Side-chain changes in a minibinder against an adaptin-like domain

A helical protein surface that mixes hydrophobic and charged side chains poses a double problem: a binder must cover the nonpolar patches while leaving each charge with either water or a partner. Here that surface belongs to a eukaryotic clathrin/coatomer adaptor adaptin-like N-terminal domain-containing protein, and the binder has 68 residues and two helices. All structures and binding outcomes are computed predictions, not measurements.

Target sequence: MAQPYMKKDDDDEEVEYSPFFGIEKGAVLQEARAFHDPQLNVRRCSQVITKLLYLLNQGETFTKVEATEVFFAVTKLFQSSDAGLRRLVYLMIKELSPSSDEVIIVTSSLMKDMNSKTDMYRANAIRVLCRIIDGTLLTQLERYLKQAIVDKNPVVASTALVSGIHLAQANPEIVKRWSNEVQEAVQSRAPLVQFHGLALLHQGELHHGIPL

Starting binder: NSSGSDDEKKEKAKRAYIKELTEKVPAALKLLAEQAKTGSKEDKEVAGVIAKRLIKFAKRKTKETLNS

Predicted structure:
Amino acid sequence: MAQPYMKKDDDDEEVEYSPFFGIEKGAVLQEARAFHDPQLNVRRCSQVITKLLYLLNQGETFTKVEATEVFFAVTKLFQSSDAGLRRLVYLMIKELSPSSDEVIIVTSSLMKDMNSKTDMYRANAIRVLCRIIDGTLLTQLERYLKQAIVDKNPVVASTALVSGIHLAQANPEIVKRWSNEVQEAVQSRAPLVQFHGLALLHQGELHHGIPL
Amino acid sequence: NSSGSDDEKKEKAKRAYIKELTEKVPAALKLLAEQAKTGSKEDKEVAGVIAKRLIKFAKRKTKETLNS
Repeated sequence: MAQPYMKKDDDDEEVEYSPFFGIEKGAVLQEARAFHDPQLNVRRCSQVITKLLYLLNQGETFTKVEATEVFFAVTKLFQSSDAGLRRLVYLMIKELSPSSDEVIIVTSSLMKDMNSKTDMYRANAIRVLCRIIDGTLLTQLERYLKQAIVDKNPVVASTALVSGIHLAQANPEIVKRWSNEVQEAVQSRAPLVQFHGLALLHQGELHHGIPL
Repeated sequence: NSSGSDDEKKEKAKRAYIKELTEKVPAALKLLAEQAKTGSKEDKEVAGVIAKRLIKFAKRKTKETLNS
């Protein structure tokens, strides 16, 4: 969760404004065009994303054109290796996507991250993708999700299992298809992996053979 | 941008959206192809599925926007 920039570092005894005071969507969207600069400024890009997230948190909505512009601009930021910026990118996509089917624009970048050598990228890409994919795209991505359940990194595996629990609500048949991977997770030495493996298995048992 | 009638603002928004799709979707497809070039056979297959969905998305949104 991003914190207000000025509130934490302000030395004044009486804080009268926040760094987000007076920001307007149009101005911030204009600032986001810097994401297309050939030389990315990580600090500036991070500040712009934080402003966009603040606007969304305050209830601001984005038109189809605006969302398209943001999603295309954000794809440029996947070129950066800065971990802080990458986390903001995932959060931006997650928070904007419920109101925008334009999110398909970033799906390929998230897919690349699901196969990254970097554990943090794999975990976050799984989390975001599972919130935005439909059942049809789920069929295409299922192999990567199953591989993530048995990932050597327990944060990745636990994230994949939590995402699987979410997906199983609308797609209960995945528990049967993923049974080998879930059974391996249940036997994991990592407590959170074991816990979420059992939770996913249990959810499958509730749907299997019992009318709801 | 509020200098026109409601119908004129709506038409400007439609044109801007179609322009964005027309300019940016080919760039996204090129990026997708570049990412797939060094990927596994499976990565290339998934990239193809995503490319098809992106093209289908762009065509659908263009049609919906023109008809709204």

Each variant is made from the best design so far, the incumbent, and compared with it. Residues belong to the binder unless assigned to the target.

The first variant combines S3T and Q35M in helix 1. Ser3 has no lasting target contact, while Gln35 rests against target Lys112. Predicted binding is essentially unchanged, and the starting design stays. The variant cannot be placed reliably, so its contacts offer no explanation.

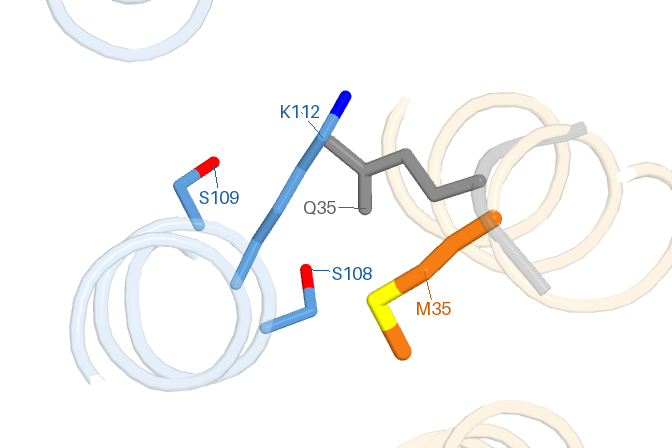
Q35M superposed on the earlier pose, with the old side chain gray, the new one orange, and target Ser108, Ser109 and Lys112 blue. Each close-up shows one of several predicted models, with close polar atoms joined by dashes; the text follows the consensus of the predictions, so the two can differ.

Y17N replaces a helix 1 tyrosine that lies against target Lys64 and Val65 and hydrogen-bonds to target Glu102. The change is predicted to diminish binding. No dependable pose emerges, but asparagine is probably too short to provide both the packing and the hydrogen bond.

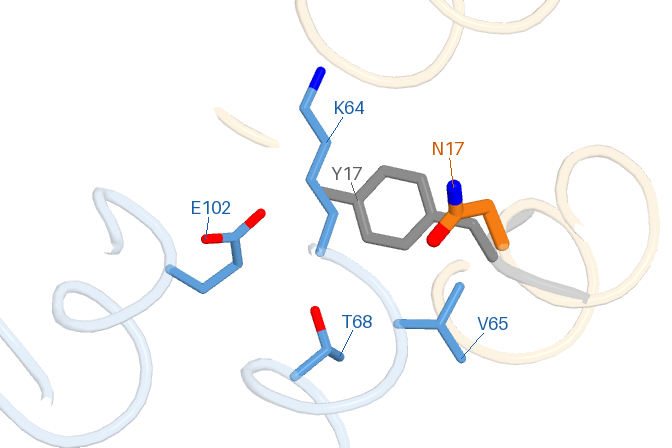
Y17N superposed on the earlier pose, with target Lys64, Val65, Thr68 and Glu102.

A58K alters a helix 2 alanine with no persistent target contact. It is predicted to stabilize the complex greatly, and this variant becomes the incumbent. Lys58 also lacks a steady partner, although Asp43 gains a backbone hydrogen bond to target Tyr144. The benefit may be indirect, arising from the binder's fold or charge.

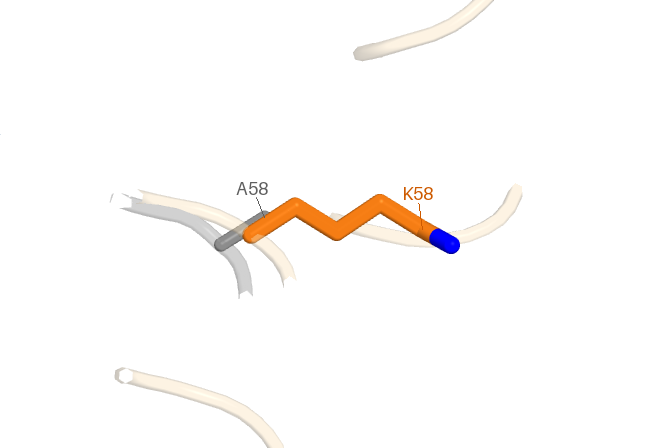
A58K, with no target residue near enough to draw.

D43R reverses the charge of a helix 2 aspartate that hydrogen-bonds to target Tyr144 through both backbone and side chain. Predicted binding diminishes sharply. The arginine's placement is uncertain; it may forfeit those bonds and be repelled by target Arg143.

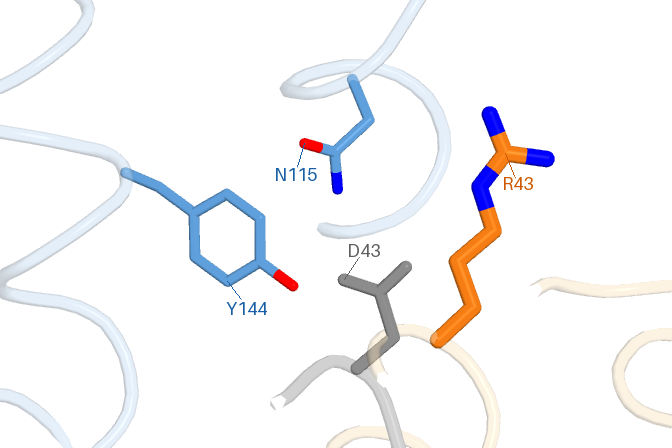
D43R beside target Asn115 and Tyr144.

Q35H and V46Y change the glutamine beside target Lys112 and a helix 2 valine nestled among target Met111, Gln140, Leu141 and Tyr144. Together they are predicted to destabilize the complex severely, and no clear binding mode results. Tyrosine may be too bulky for the valine's niche, though neither change is tested alone.

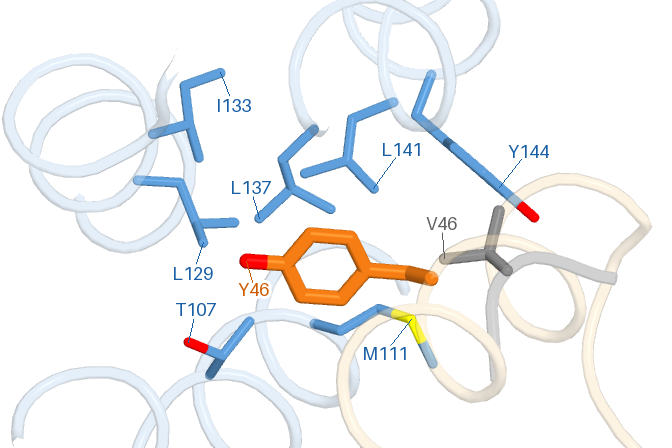
V46Y superposed on the earlier pose, with target residues including Met111, Leu141 and Tyr144.

The next variant carries L32Y, E45Y and F57L. Leu32 contacts target Ser108, Glu45 grazes target Arg143, and Phe57 in helix 2 covers target Glu102, Ile104 and Ile105. The combination is predicted to diminish binding greatly. Without a trustworthy pose, crowding by the tyrosines and loss of the phenyl ring's coverage both remain possible causes.

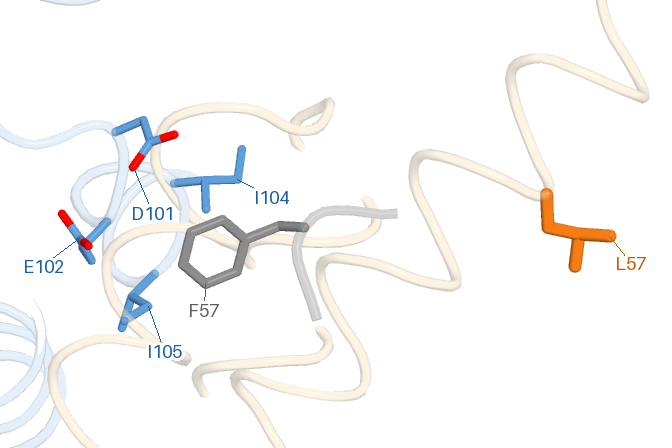
F57L superposed on the earlier pose, with target Asp101, Glu102, Ile104 and Ile105.

F57L recurs with E42K and E64S, all in helix 2. Glu42 lies against target Arg143 and makes a backbone hydrogen bond to target Tyr144, while Glu64 brushes target Lys64. Strong destabilization of the complex is predicted, with the geometry unresolved. The shared F57L is a suspect, but so is a new positive charge near target Arg143.

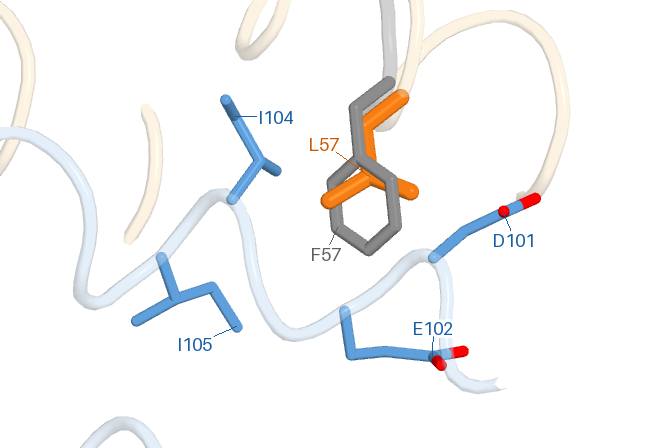
F57L beside target Asp101, Glu102, Ile104 and Ile105.

D43Y and F57S replace the aspartate bonded to target Tyr144 and the ring covering target Ile104 and Ile105. This pair is predicted to diminish binding steeply. Neither new residue can be located with confidence, but a small, polar serine seems a poor cover for two isoleucines, and tyrosine lacks the carboxylate.

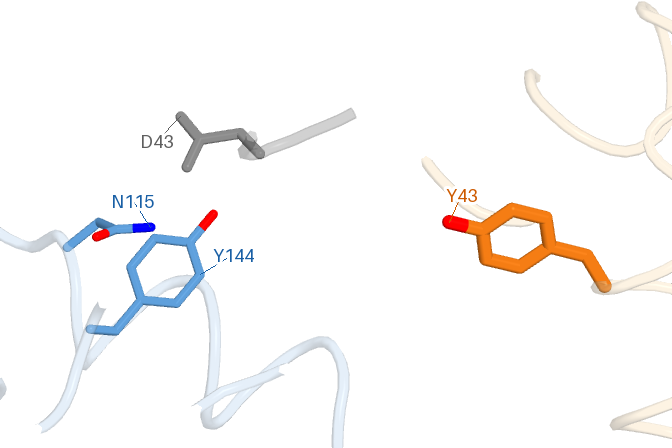
D43Y superposed on the earlier pose, with target Asn115 and Tyr144.

E20I, D43Q and R53N remove three charges. Glu20 in helix 1 touches target Glu69 and Phe72, Asp43 bonds to target Tyr144, and Arg53 in helix 2 contacts target Ile104 and pairs with target Asp134. The complex is predicted to be greatly destabilized. Ile20 now meets target Val65, Thr68 and Glu69, Gln43 touches target Asn115, and Asn53 hydrogen-bonds to target Gln140. Tyr17 loses target Thr68, and Phe57 loses target Ile105. The new contacts apparently fail to repay those lost.

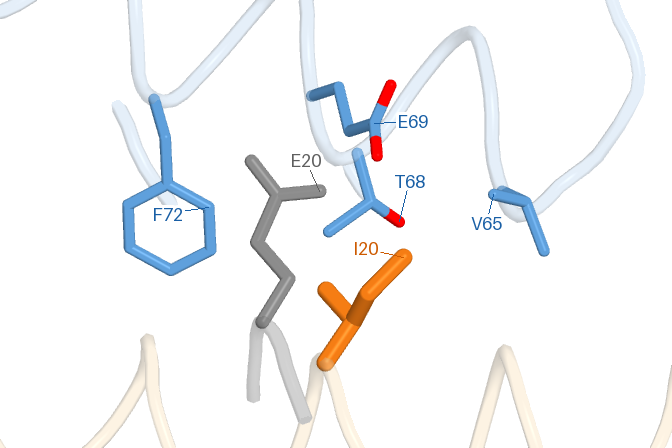
E20I among target Val65, Thr68, Glu69 and Phe72.

K58L exchanges the acquired lysine, which has no regular target partner, for a hydrophobic residue. It is predicted to diminish binding heavily, and the pose becomes uncertain. Contacts do not explain this, but lysine's advantage over both alanine and leucine suggests that charge or polarity matters here.

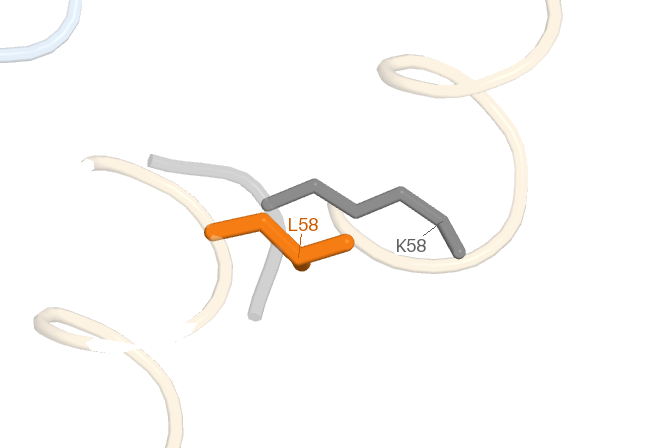
K58L, with no target residue near enough to draw.

D43L puts a nonpolar side chain of similar size in place of the aspartate bonded to target Tyr144. The prediction is a strongly destabilized complex. Leu43 still touches that tyrosine but makes no hydrogen bonds to it, while Leu31 gains contact with target Ser108 and Ser109. Packing seemingly cannot replace the aspartate's polar interactions.

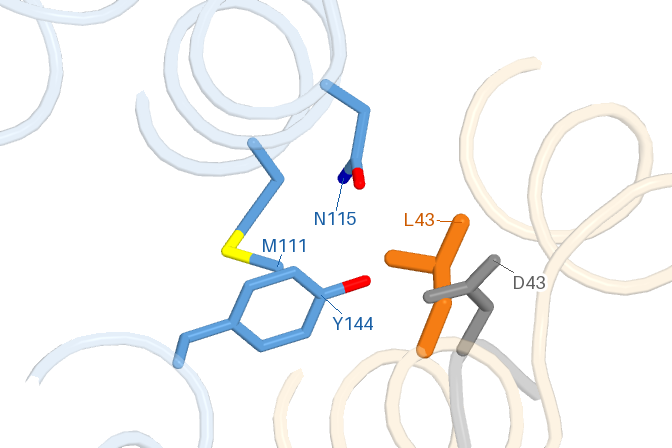
D43L beside target Met111, Asn115 and Tyr144.

V49A trims a helix 2 valine that leans on target Gln140. The change is predicted to diminish binding greatly. Ala49 keeps that contact, and Arg53 gains a hydrogen bond to target Thr136, so the contacts leave the loss unexplained. Less buried nonpolar surface is one possibility.

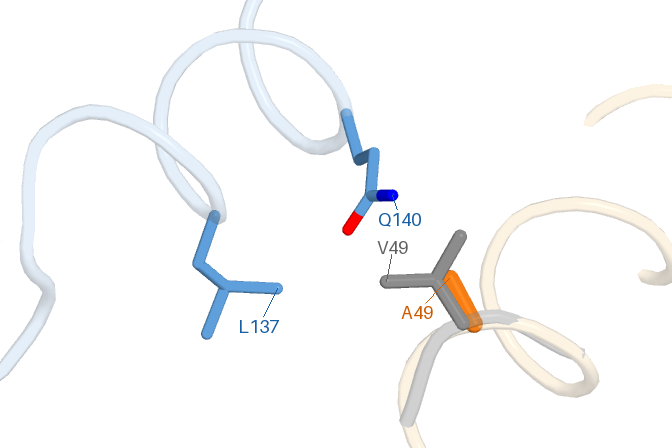
V49A beside target Leu137 and Gln140.

D7L and K24A both fall in helix 1, where Asp7 has no stable target contact and Lys24 lies against target Phe72. They are predicted to boost binding greatly, and both join Lys58 in the incumbent. Leu7 remains off the interface, whereas Ala24 fits against target Phe72 and Ile105. Tyr17 trades target Val65 for Phe72, Glu20 forms a salt bridge with target Lys76, and Leu31 reaches target Ser108, although Asp43 loses its backbone hydrogen bond. Removing the long, charged lysine plausibly lets the helix settle onto a hydrophobic patch, but D7L may also contribute.

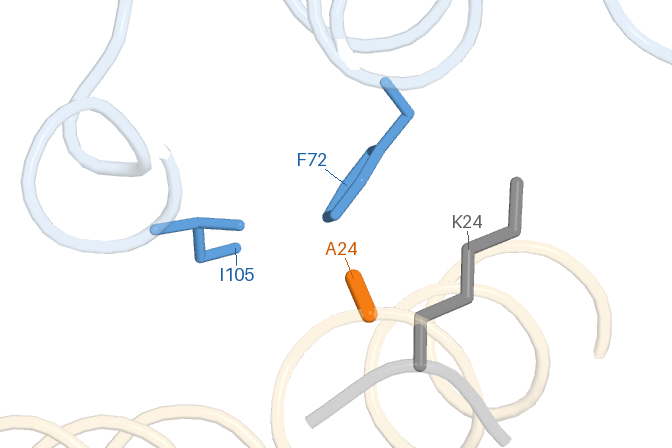
K24A beside target Phe72 and Ile105, with the old binder superposed on the new pose.

Q35M is next paired with R53H. In the incumbent, Gln35 touches target Lys112 and hydrogen-bonds to the backbone of target Ser108. Arg53 pairs with target Asp134, hydrogen-bonds to target Thr136 and rests on target Leu137. Predicted stability is about the same, so the incumbent stands. Met35 lies against target Met111 and Lys112, while His53 only skims target Ile104 and Thr136. A gain at one position may offset a loss at the other.

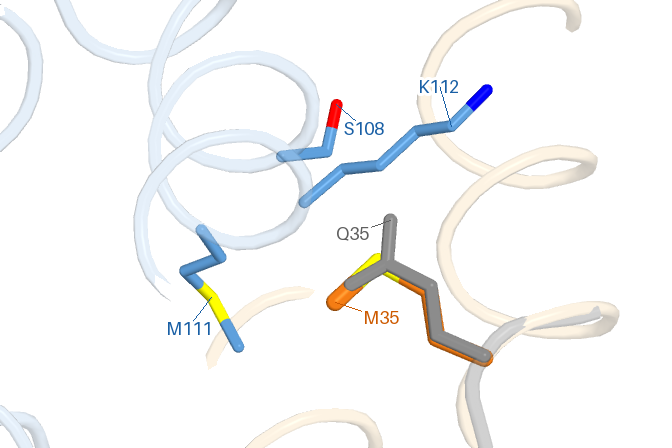
Q35M beside target Ser108, Met111 and Lys112.

R53I alone replaces the arginine that engages target Asp134, Thr136 and Leu137. It is predicted to destabilize the complex. Ile53 contacts target Ile104 and Leu137 but cannot form the salt bridge, a likely cost. Helix 1 contacts also shift: Ala16 and Tyr17 gain target Val65, while Tyr17 and Glu20 lose target Phe72.

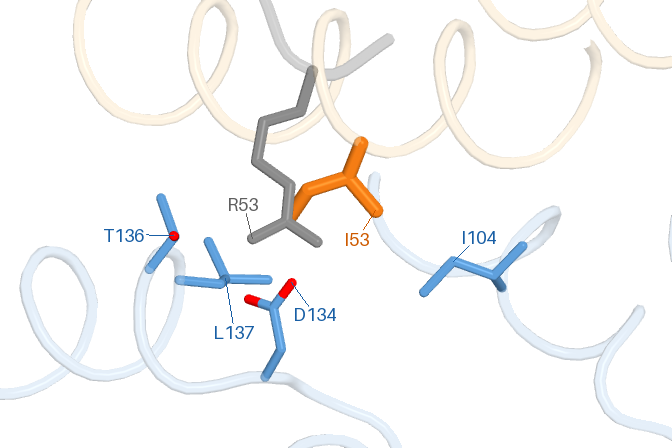
R53I among target Ile104, Asp134, Thr136 and Leu137.

S40W and D43I change a loop serine at the fringe of target Arg143 and the aspartate that now forms a salt bridge with that arginine and a hydrogen bond with target Tyr144. Binding is predicted to diminish drastically. No reliable pose is found; loss of the carboxylate would fit the other results at position 43, though the tryptophan may add to the cost.

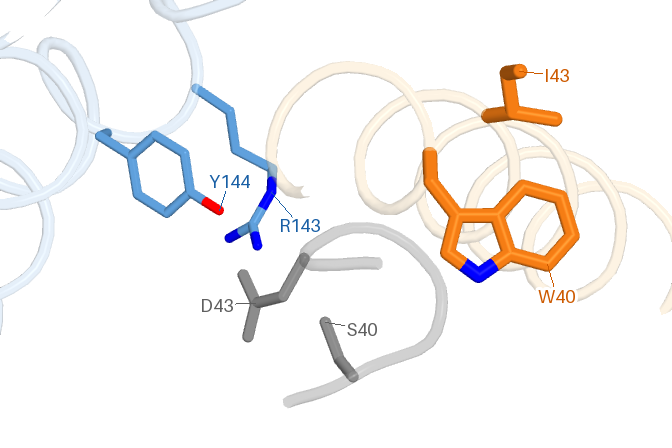
D43I and S40W superposed on the earlier pose, with target Arg143 and Tyr144.

Another variant combines Q35M with A47I and I50V in helix 2. Gln35 engages target Ser108 and Lys112, Ala47 has no consistent contact, and Ile50 touches target Thr107 and Leu141. The set is predicted to stabilize the complex and is carried forward. Met35 meets target Met111 and Lys112, Ile47 grazes target Met111, and Val50 sits against target Thr107 and Met111. A better hydrophobic enclosure of that target methionine is a reasonable inference, though no single change can be credited.

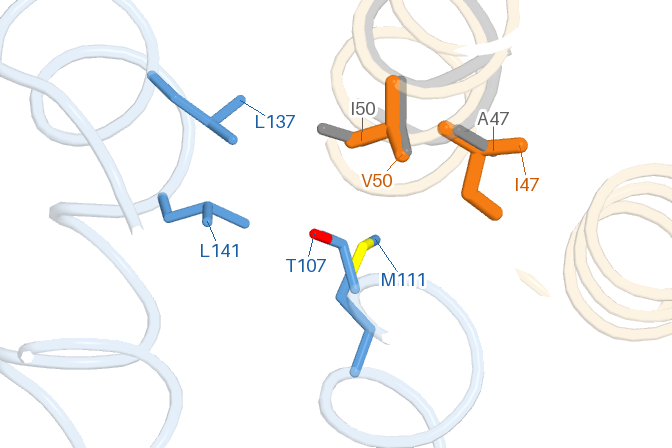
I50V and A47I among target Thr107, Met111, Leu137 and Leu141.

This last incumbent is the best design overall. It carries D7L, K24A, Q35M, A47I, I50V and A58K, which together are predicted to boost binding far above that of the start.

Final binder: NSSGSDLEKKEKAKRAYIKELTEAVPAALKLLAEMAKTGSKEDKEVIGVVAKRLIKFKKRKTKETLNS

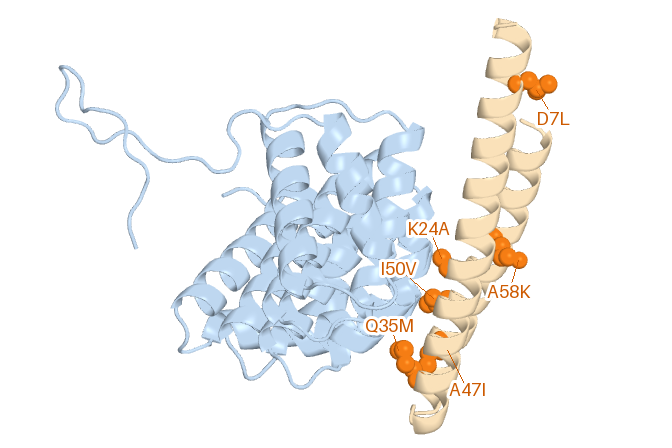
The final complex, with the target pale blue, the binder pale orange, and side chains that differ from the start as orange spheres.

The predictions favor a closely fitted hydrophobic center bordered by paired charges. On helix 1, aromatic Tyr17 and small Ala24 cover target Phe72, while Leu31, Leu32 and Met35 line the target stretch from Ser108 to Lys112. On helix 2, valines at 46, 49 and 50 supply compact packing around target Met111 and Gln140, and the larger Leu54 and Phe57 cover target Ile104 and Ile105. At the edges, Glu20 pairs with target Lys76, Asp43 with target Arg143 and Tyr144, Arg53 with target Asp134, and Lys61 with target Asp101 and Glu102. Lysine is favored at 58 despite making no steady contact.

Single changes argue against asparagine at 17, arginine or leucine at 43, alanine at 49, isoleucine at 53 and leucine at 58. Less certainly, because the evidence comes from combined changes, the predictions also disfavor a long, charged side chain at 24, a bulky one at 46 and loss of the aromatic ring at 57.